# Edits to a nanobody against a bacterial helix-turn-helix regulator

The target is a bacterial helix-turn-helix transcriptional regulator.

Target sequence: METWMAQPDLDEIDVATILQALADPTRLRIVRLLDQVEEATCTALDLPVKVSTVSHHVNILRHSGVVSTRIEGTSRPSRLRRDDLERRFPGLLSSILTAKPPRDSEEPTALSKPG

Starting nanobody, numbered sequentially along the chain: EVQLLESGGGEVQPGGSLRLSCAASGFTFSDSDMSWYRQAPGKQREWVSVISFWGERAYAESVKGRFTISRDNAKNTLYLQMSSLRAEDTAVYYCAKAKQRSGRAVSPSDYYWGQGTLVTVKP

All structures and binding outcomes described here are a model's predictions, not measurements.

## Step 1: E56Y

The edit E56Y, in the binder's CDR2, is predicted to impair binding severely. In the starting design, E56 lies against target R29 and forms a salt bridge with target R32. With tyrosine there, the model cannot place the binder with confidence, probably because a neutral ring is a poor substitute for a negative charge beside these arginines. E56 stays.

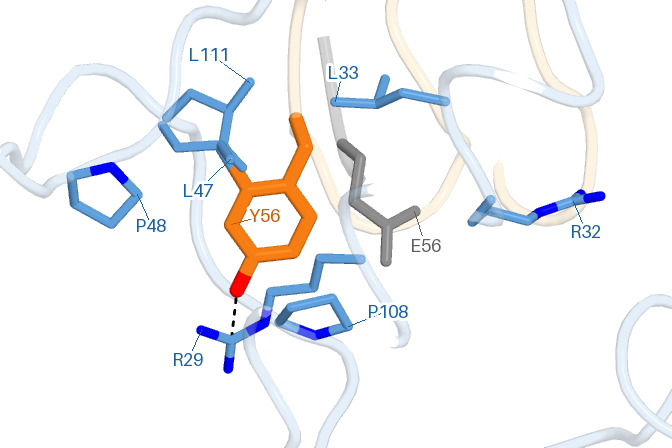
E56Y near target R29, R32, L33 and L47, with the old side chain in gray, the new one in orange and target residues in blue. Throughout, dashed lines are the polar contacts of just the one model drawn; the text goes by what most predictions agree on, which may be fewer bonds.

## Step 2: Y59E

Further along CDR2, Y59E is computed to be highly unfavorable. Y59 makes a backbone-to-backbone hydrogen bond with target A44 and rests against target D46, whereas the variant yields no reliable complex. Glutamate could in principle make the same backbone bond, so repulsion from the acidic D46 is the more plausible cause. The edit is dropped.

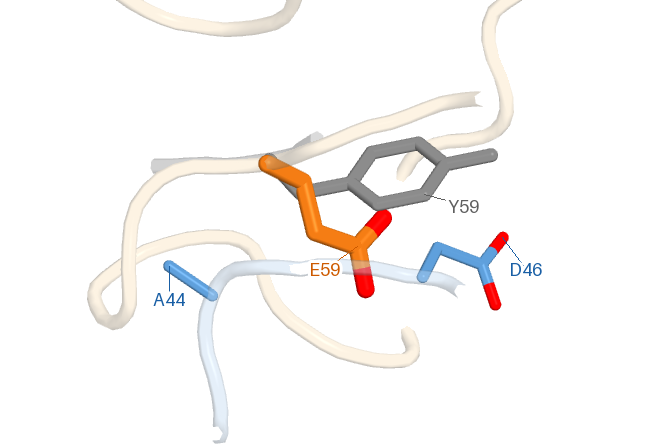
Y59E beside target A44 and D46.

## Step 3: R57K

Predicted binding is essentially unchanged by the CDR2 edit R57K. R57 engages target D46 through a hydrogen bond between backbones, close packing and a salt bridge. Lysine retains only the backbone bond, but its positive charge may still complement the aspartate from a little farther away. The starting sequence remains the best design so far.

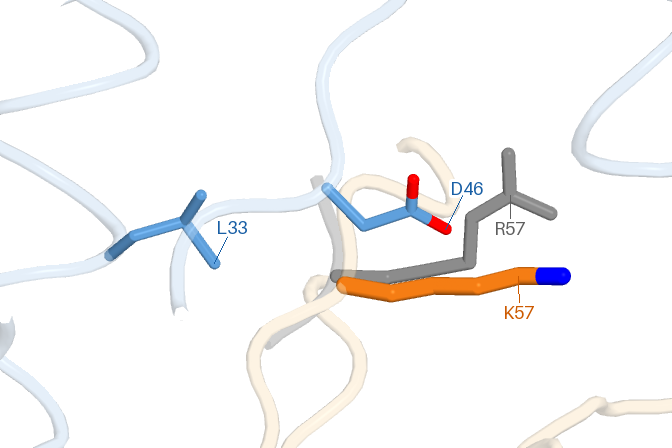
R57K with target L33 and D46.

## Step 4: A105G

In CDR3, A105G is predicted to improve binding. Neither alanine nor glycine makes a lasting contact with the target, so the contacts do not explain the gain. Glycine permits a wider range of backbone angles and might let the loop settle more comfortably. The edit is carried forward.

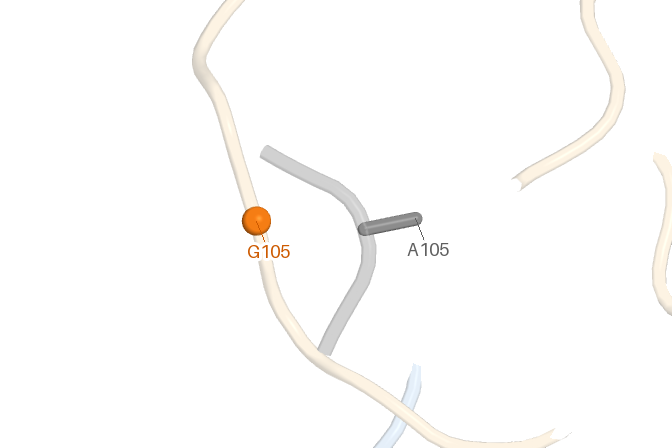
A105G, with no target residue near enough to be drawn.

## Step 5: Y59T

With Y59T in CDR2, the nanobody is more likely to bind, by the model. Threonine preserves the backbone bond to target A44 and gives up the tyrosine's contact with target D46. Elsewhere, binder E56 gains a salt bridge with target R29, and framework residue E61 now touches and hydrogen-bonds to target T41. Binder W54 and R101 lose their packing against target K100 and T98, respectively.

The smaller, neutral side chain may allow a shift in seating whose gains outweigh these losses. Y59T joins A105G in the best design so far.

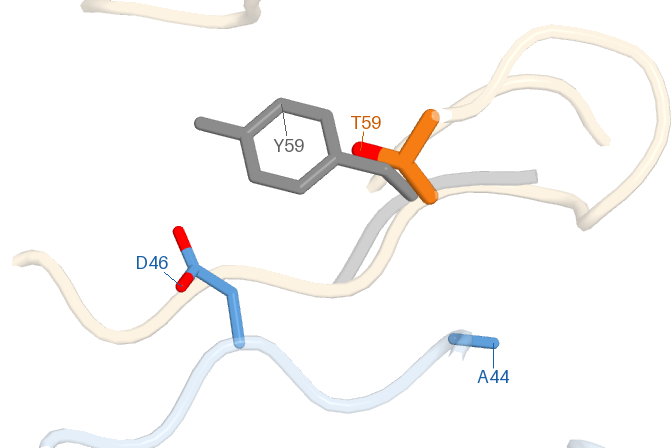
Y59T next to target A44 and D46.

## Step 6: T59Y and R101Y

Combining the reversal T59Y with R101Y in CDR3 sharply reduces predicted binding. Y59 regains its contact with target D46, while binder E61 ceases to rest against target T41 and T43. Added contacts, including binder F53 with target R32 and binder E56 with target L47, evidently do not compensate. R101 only grazes target D35, L97, T98 and K100, and its replacement grazes T98 alone.

Undoing the previous step probably accounts for some of the decline, but the share of each edit is unknown. Neither is kept.

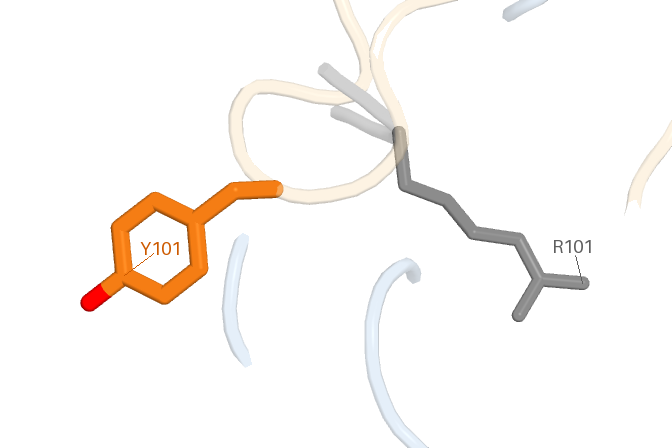
R101Y, with the old binder laid onto the new pose and no target residue close enough to be drawn.

## Step 7: V50N

V50N, in CDR2, is predicted to be very harmful. Valine sits against target Q36, and with asparagine the model finds no convincing bound arrangement. A polar amide is costly to remove from water unless it finds hydrogen-bond partners, which suggests that this spot suits a compact nonpolar side chain. V50 is retained.

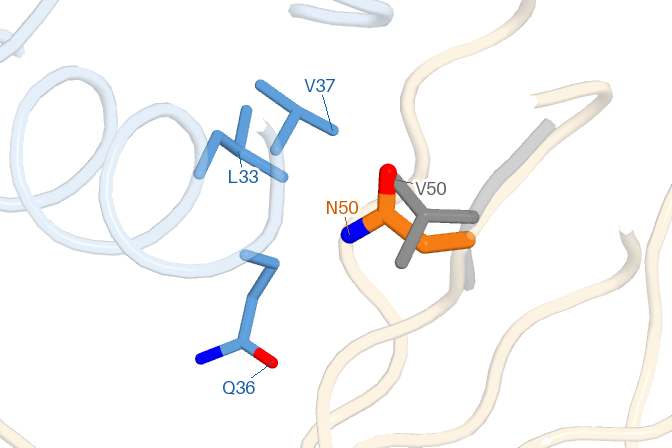
V50N among target L33, Q36 and V37.

## Step 8: T59Y and S102R

Together, T59Y and the CDR3 edit S102R are computed to be unfavorable. S102 touches target L97, whereas the longer arginine lies against target S94. Y59 again meets target D46, and binder W54 gains contacts with target A99 and K100. However, binder E56 loses its salt bridge with target R29, and binder E61 its packing against target T41.

Much of this reverses the changes of step 5, so the decline cannot be assigned to the arginine. Both edits are discarded.

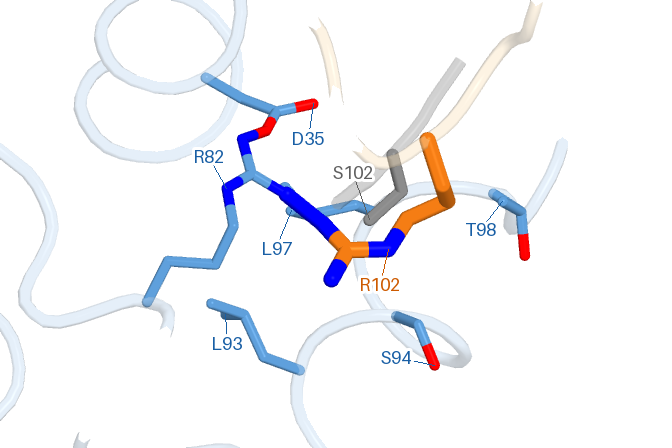
S102R with target D35, R82, S94 and L97 among its neighbors.

## Step 9: F53W and R101Y

F53W in CDR2 and R101Y in CDR3 leave the design less likely to bind, by the model. Tryptophan keeps the phenylalanine's contacts with target K100 and P101 and also reaches target R103. Binder Y101 settles against target L97 and T98 and hydrogen-bonds to the L97 backbone, where arginine only brushes the surface.

Both positions gain contacts, so the contacts do not account for the result, and neither edit is tested alone. The best design so far stands.

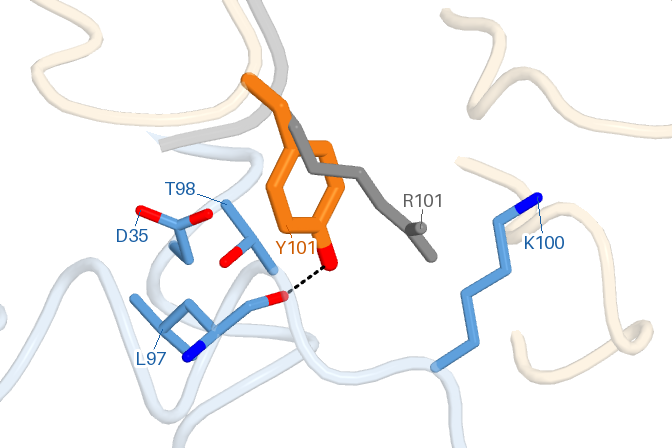
R101Y near target D35, L97, T98 and K100.

## Step 10: R57L

Predicted binding is greatly reduced by R57L. Leucine maintains both the backbone bond and the packing with target D46, but cannot form the salt bridge. Since lysine is tolerated here even without that packing, the loss of positive charge is the likeliest explanation. R57 stays.

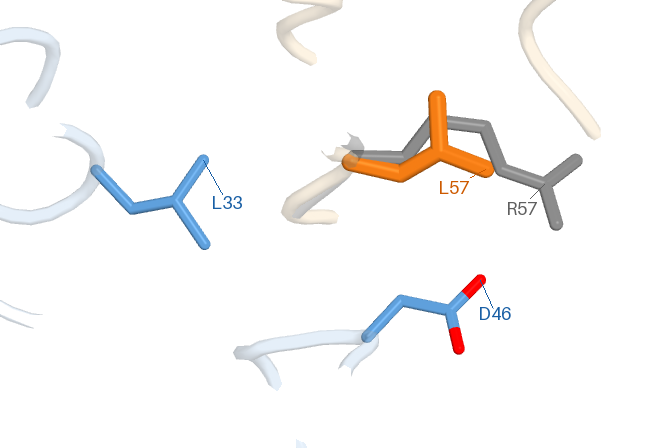
R57L beside target L33 and D46.

## Step 11: R57N

R57N, a polar replacement at the same position, is computed to be strongly unfavorable. Asparagine keeps the backbone bond and packing with target D46 and substitutes a hydrogen bond for the salt bridge. Binder E61 also loses contact with target T43. A neutral hydrogen-bond donor apparently cannot stand in for a cation opposite this aspartate, and the edit is not kept.

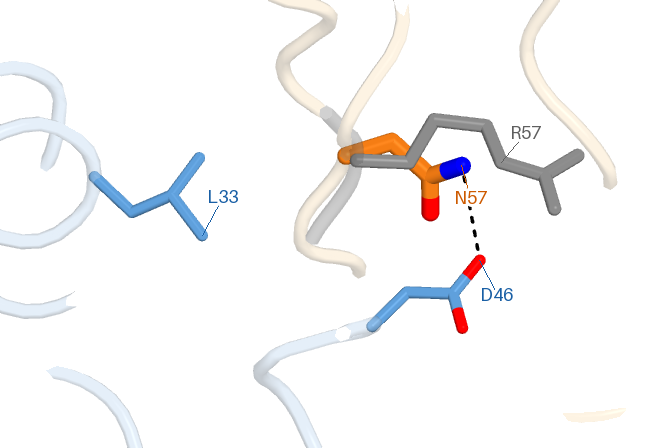
R57N shown with target L33 and D46.

## Step 12: E56D and S107G

The pair E56D in CDR2 and S107G in CDR3 is predicted to be helpful. E56 forms salt bridges with target R29 and R32, while the shorter aspartate keeps the one to R29 and nestles against target L33 and L47. Binder position 107 has no persistent target contact before or after. The backbone of binder S102 also gains a hydrogen bond to target D35.

The benefit could come from a snugger fit of the acid, a more pliable CDR3, or both. The two edits enter the best design so far together.

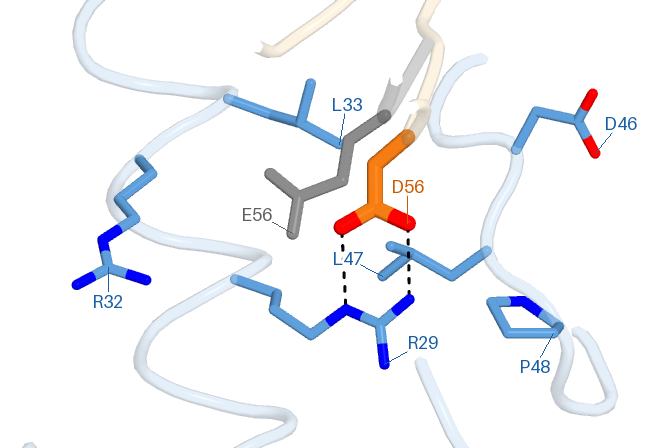
E56D surrounded by target R29, R32, L33, D46, L47 and P48.

## Step 13: R57Y and R104D

R57Y in CDR2, combined with R104D in CDR3, is predicted to impair binding greatly. Tyrosine touches and hydrogen-bonds to target D46 and keeps the backbone bond, but the salt bridge is gone. Binder R104 forms a salt bridge with target E86 in this comparison, whereas aspartate finds no steady partner. The backbone bonds from binder S102 and G103 to target D35 also disappear.

Each edit removes a positive charge facing an acid, although the earlier neutral replacements at position 57 suggest that R57Y could suffice to explain the drop. Neither is carried forward.

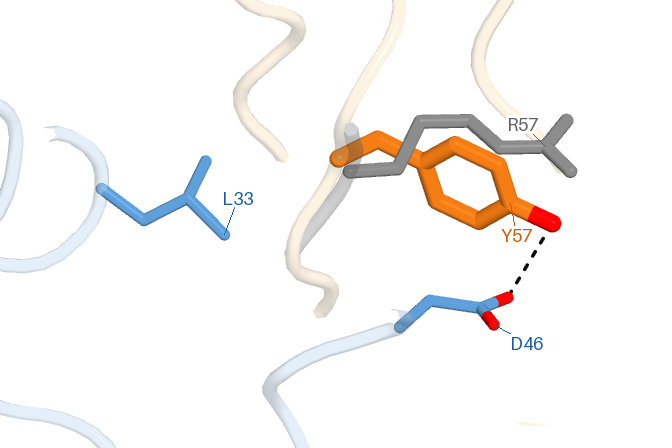
R57Y next to target L33 and D46.

## Step 14: D56Y and R101L

By the model, a design with D56Y in CDR2 and R101L in CDR3 is far less likely to bind. Tyrosine lies against target R29, L47 and P48 but forfeits the salt bridge to R29. Leucine touches target T98, replacing the arginine's packing against target L97 and its hydrogen bond to that residue's backbone. Binder S102 also loses its bond to target D35.

The result agrees with step 1 in suggesting a need for an acid at position 56, while the effect of R101L alone remains unknown. Both edits are dropped.

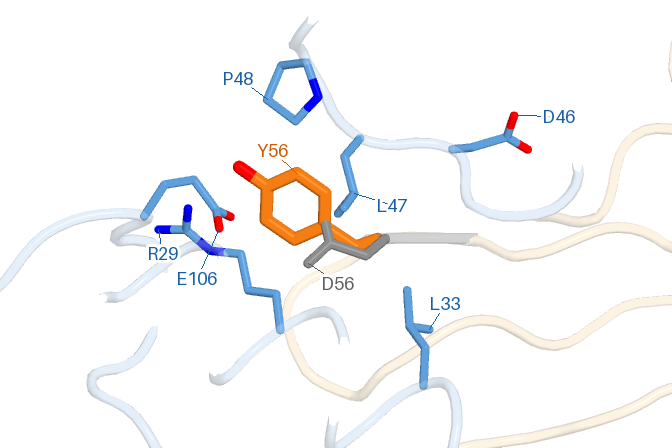
D56Y near target R29, L33, L47 and P48.

## Step 15: S102G

The CDR3 edit S102G is computed to be favorable. Serine and glycine both hydrogen-bond to target D35 through the backbone, so that interaction needs no side chain. Neighboring binder residue G103 loses its own bond to D35, and the contacts offer no clear reason for the gain. Added backbone freedom is again a possibility. S102G is kept.

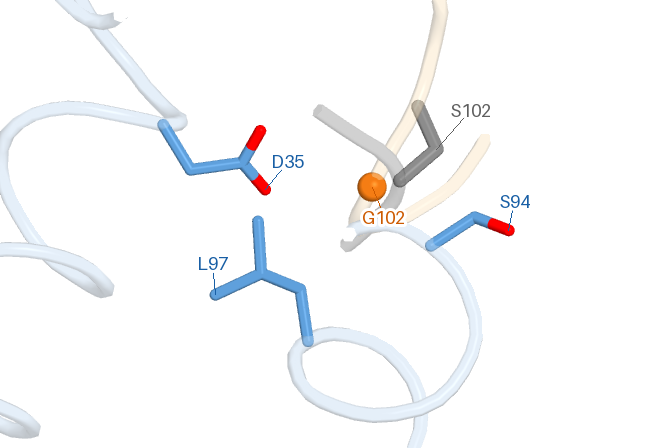
S102G with target D35, S94 and L97.

## Step 16: R104K

R104K, in CDR3, is predicted to be harmless but of no clear benefit. Here arginine and lysine alike only skim target R82 and D83, so the salt bridge to target E86 seen in step 13 appears not to be a constant feature. Exchanging one cation for another at a loosely engaged position plausibly matters little. R104 remains.

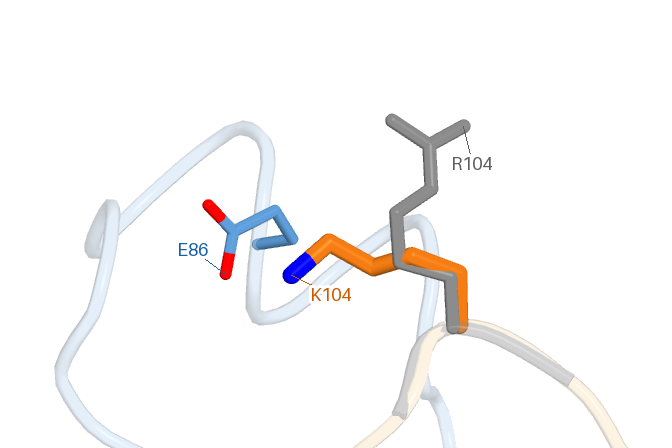
R104K shown with target E86.

## Step 17: V106L

With V106L in CDR3, predicted binding is about the same. Valine rests on target Q36, V37 and E38, and the longer leucine trades Q36 for target R82. Contacts also appear between binder F53 and target R32, binder R101 and target S94, and binder R104 and target D35, without a net advantage. The site seems to accept either aliphatic residue, and V106 is retained.

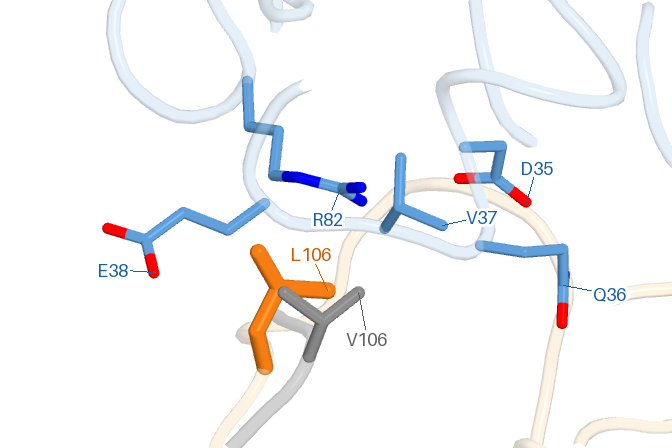
V106L among target D35, Q36, V37, E38 and R82.

## E56D, Y59T, S102G, A105G and S107G together

The best design overall is the one from step 15. It carries these five edits and is predicted to bind far better than the starting nanobody, with a confidently modelled interface.

Final sequence: EVQLLESGGGEVQPGGSLRLSCAASGFTFSDSDMSWYRQAPGKQREWVSVISFWGDRATAESVKGRFTISRDNAKNTLYLQMSSLRAEDTAVYYCAKAKQRGGRGVGPSDYYWGQGTLVTVKP

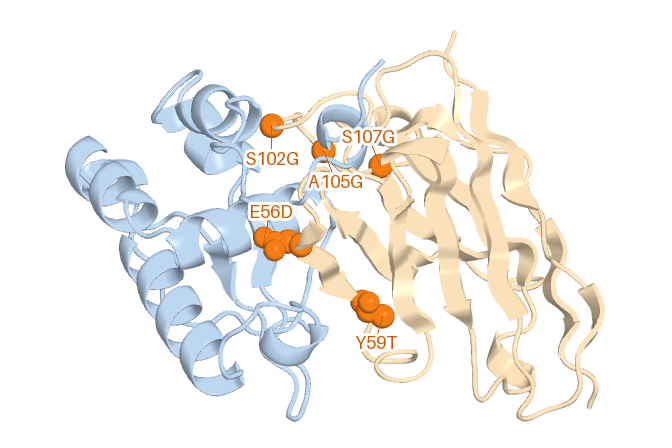
The whole final complex, with the target in pale blue, the binder in pale orange and the side chains that differ from the start as orange spheres.

## What the predictions favor against this target

The clearest preferences lie in CDR2, which runs along target A44 to D46 and hydrogen-bonds to that loop backbone to backbone. The predictions favor an acid at binder position 56, facing target R29, and a cation at position 57, facing target D46. Aspartate occupies the former in the best design, and arginine or lysine serves at the latter. At position 59, small, neutral threonine is preferred to tyrosine, perhaps because it helps binder E61 reach target T41. At position 50, nonpolar valine is favored against target Q36.

In CDR3, the predictions favor glycine at positions 102 and 105, and possibly at 107, which is tested only alongside E56D. Binder position 102 meets target D35 through its backbone, position 106 accepts valine or leucine against target V37 and E38, and position 104 accepts arginine or lysine. Binder R101 lies against target L97 and T98, but its importance is uncertain because it is never edited alone.

Other contacts complete the modelled interface without being tested individually. Binder F53 and W54 rest on target P101, binder W47 covers target V37, and binder D31 pairs with target K100. Binder D33 and Y111 hydrogen-bond to target Q36, and binder K64 to the backbone of target T43.

The predictions argue against tyrosine at binder position 56, a neutral residue at 57, glutamate at 59 and asparagine at 50. Larger side chains that merely add contacts bring no predicted gain in this series. Matched charges in CDR2, with small residues at position 59 and within CDR3, are the favored combination.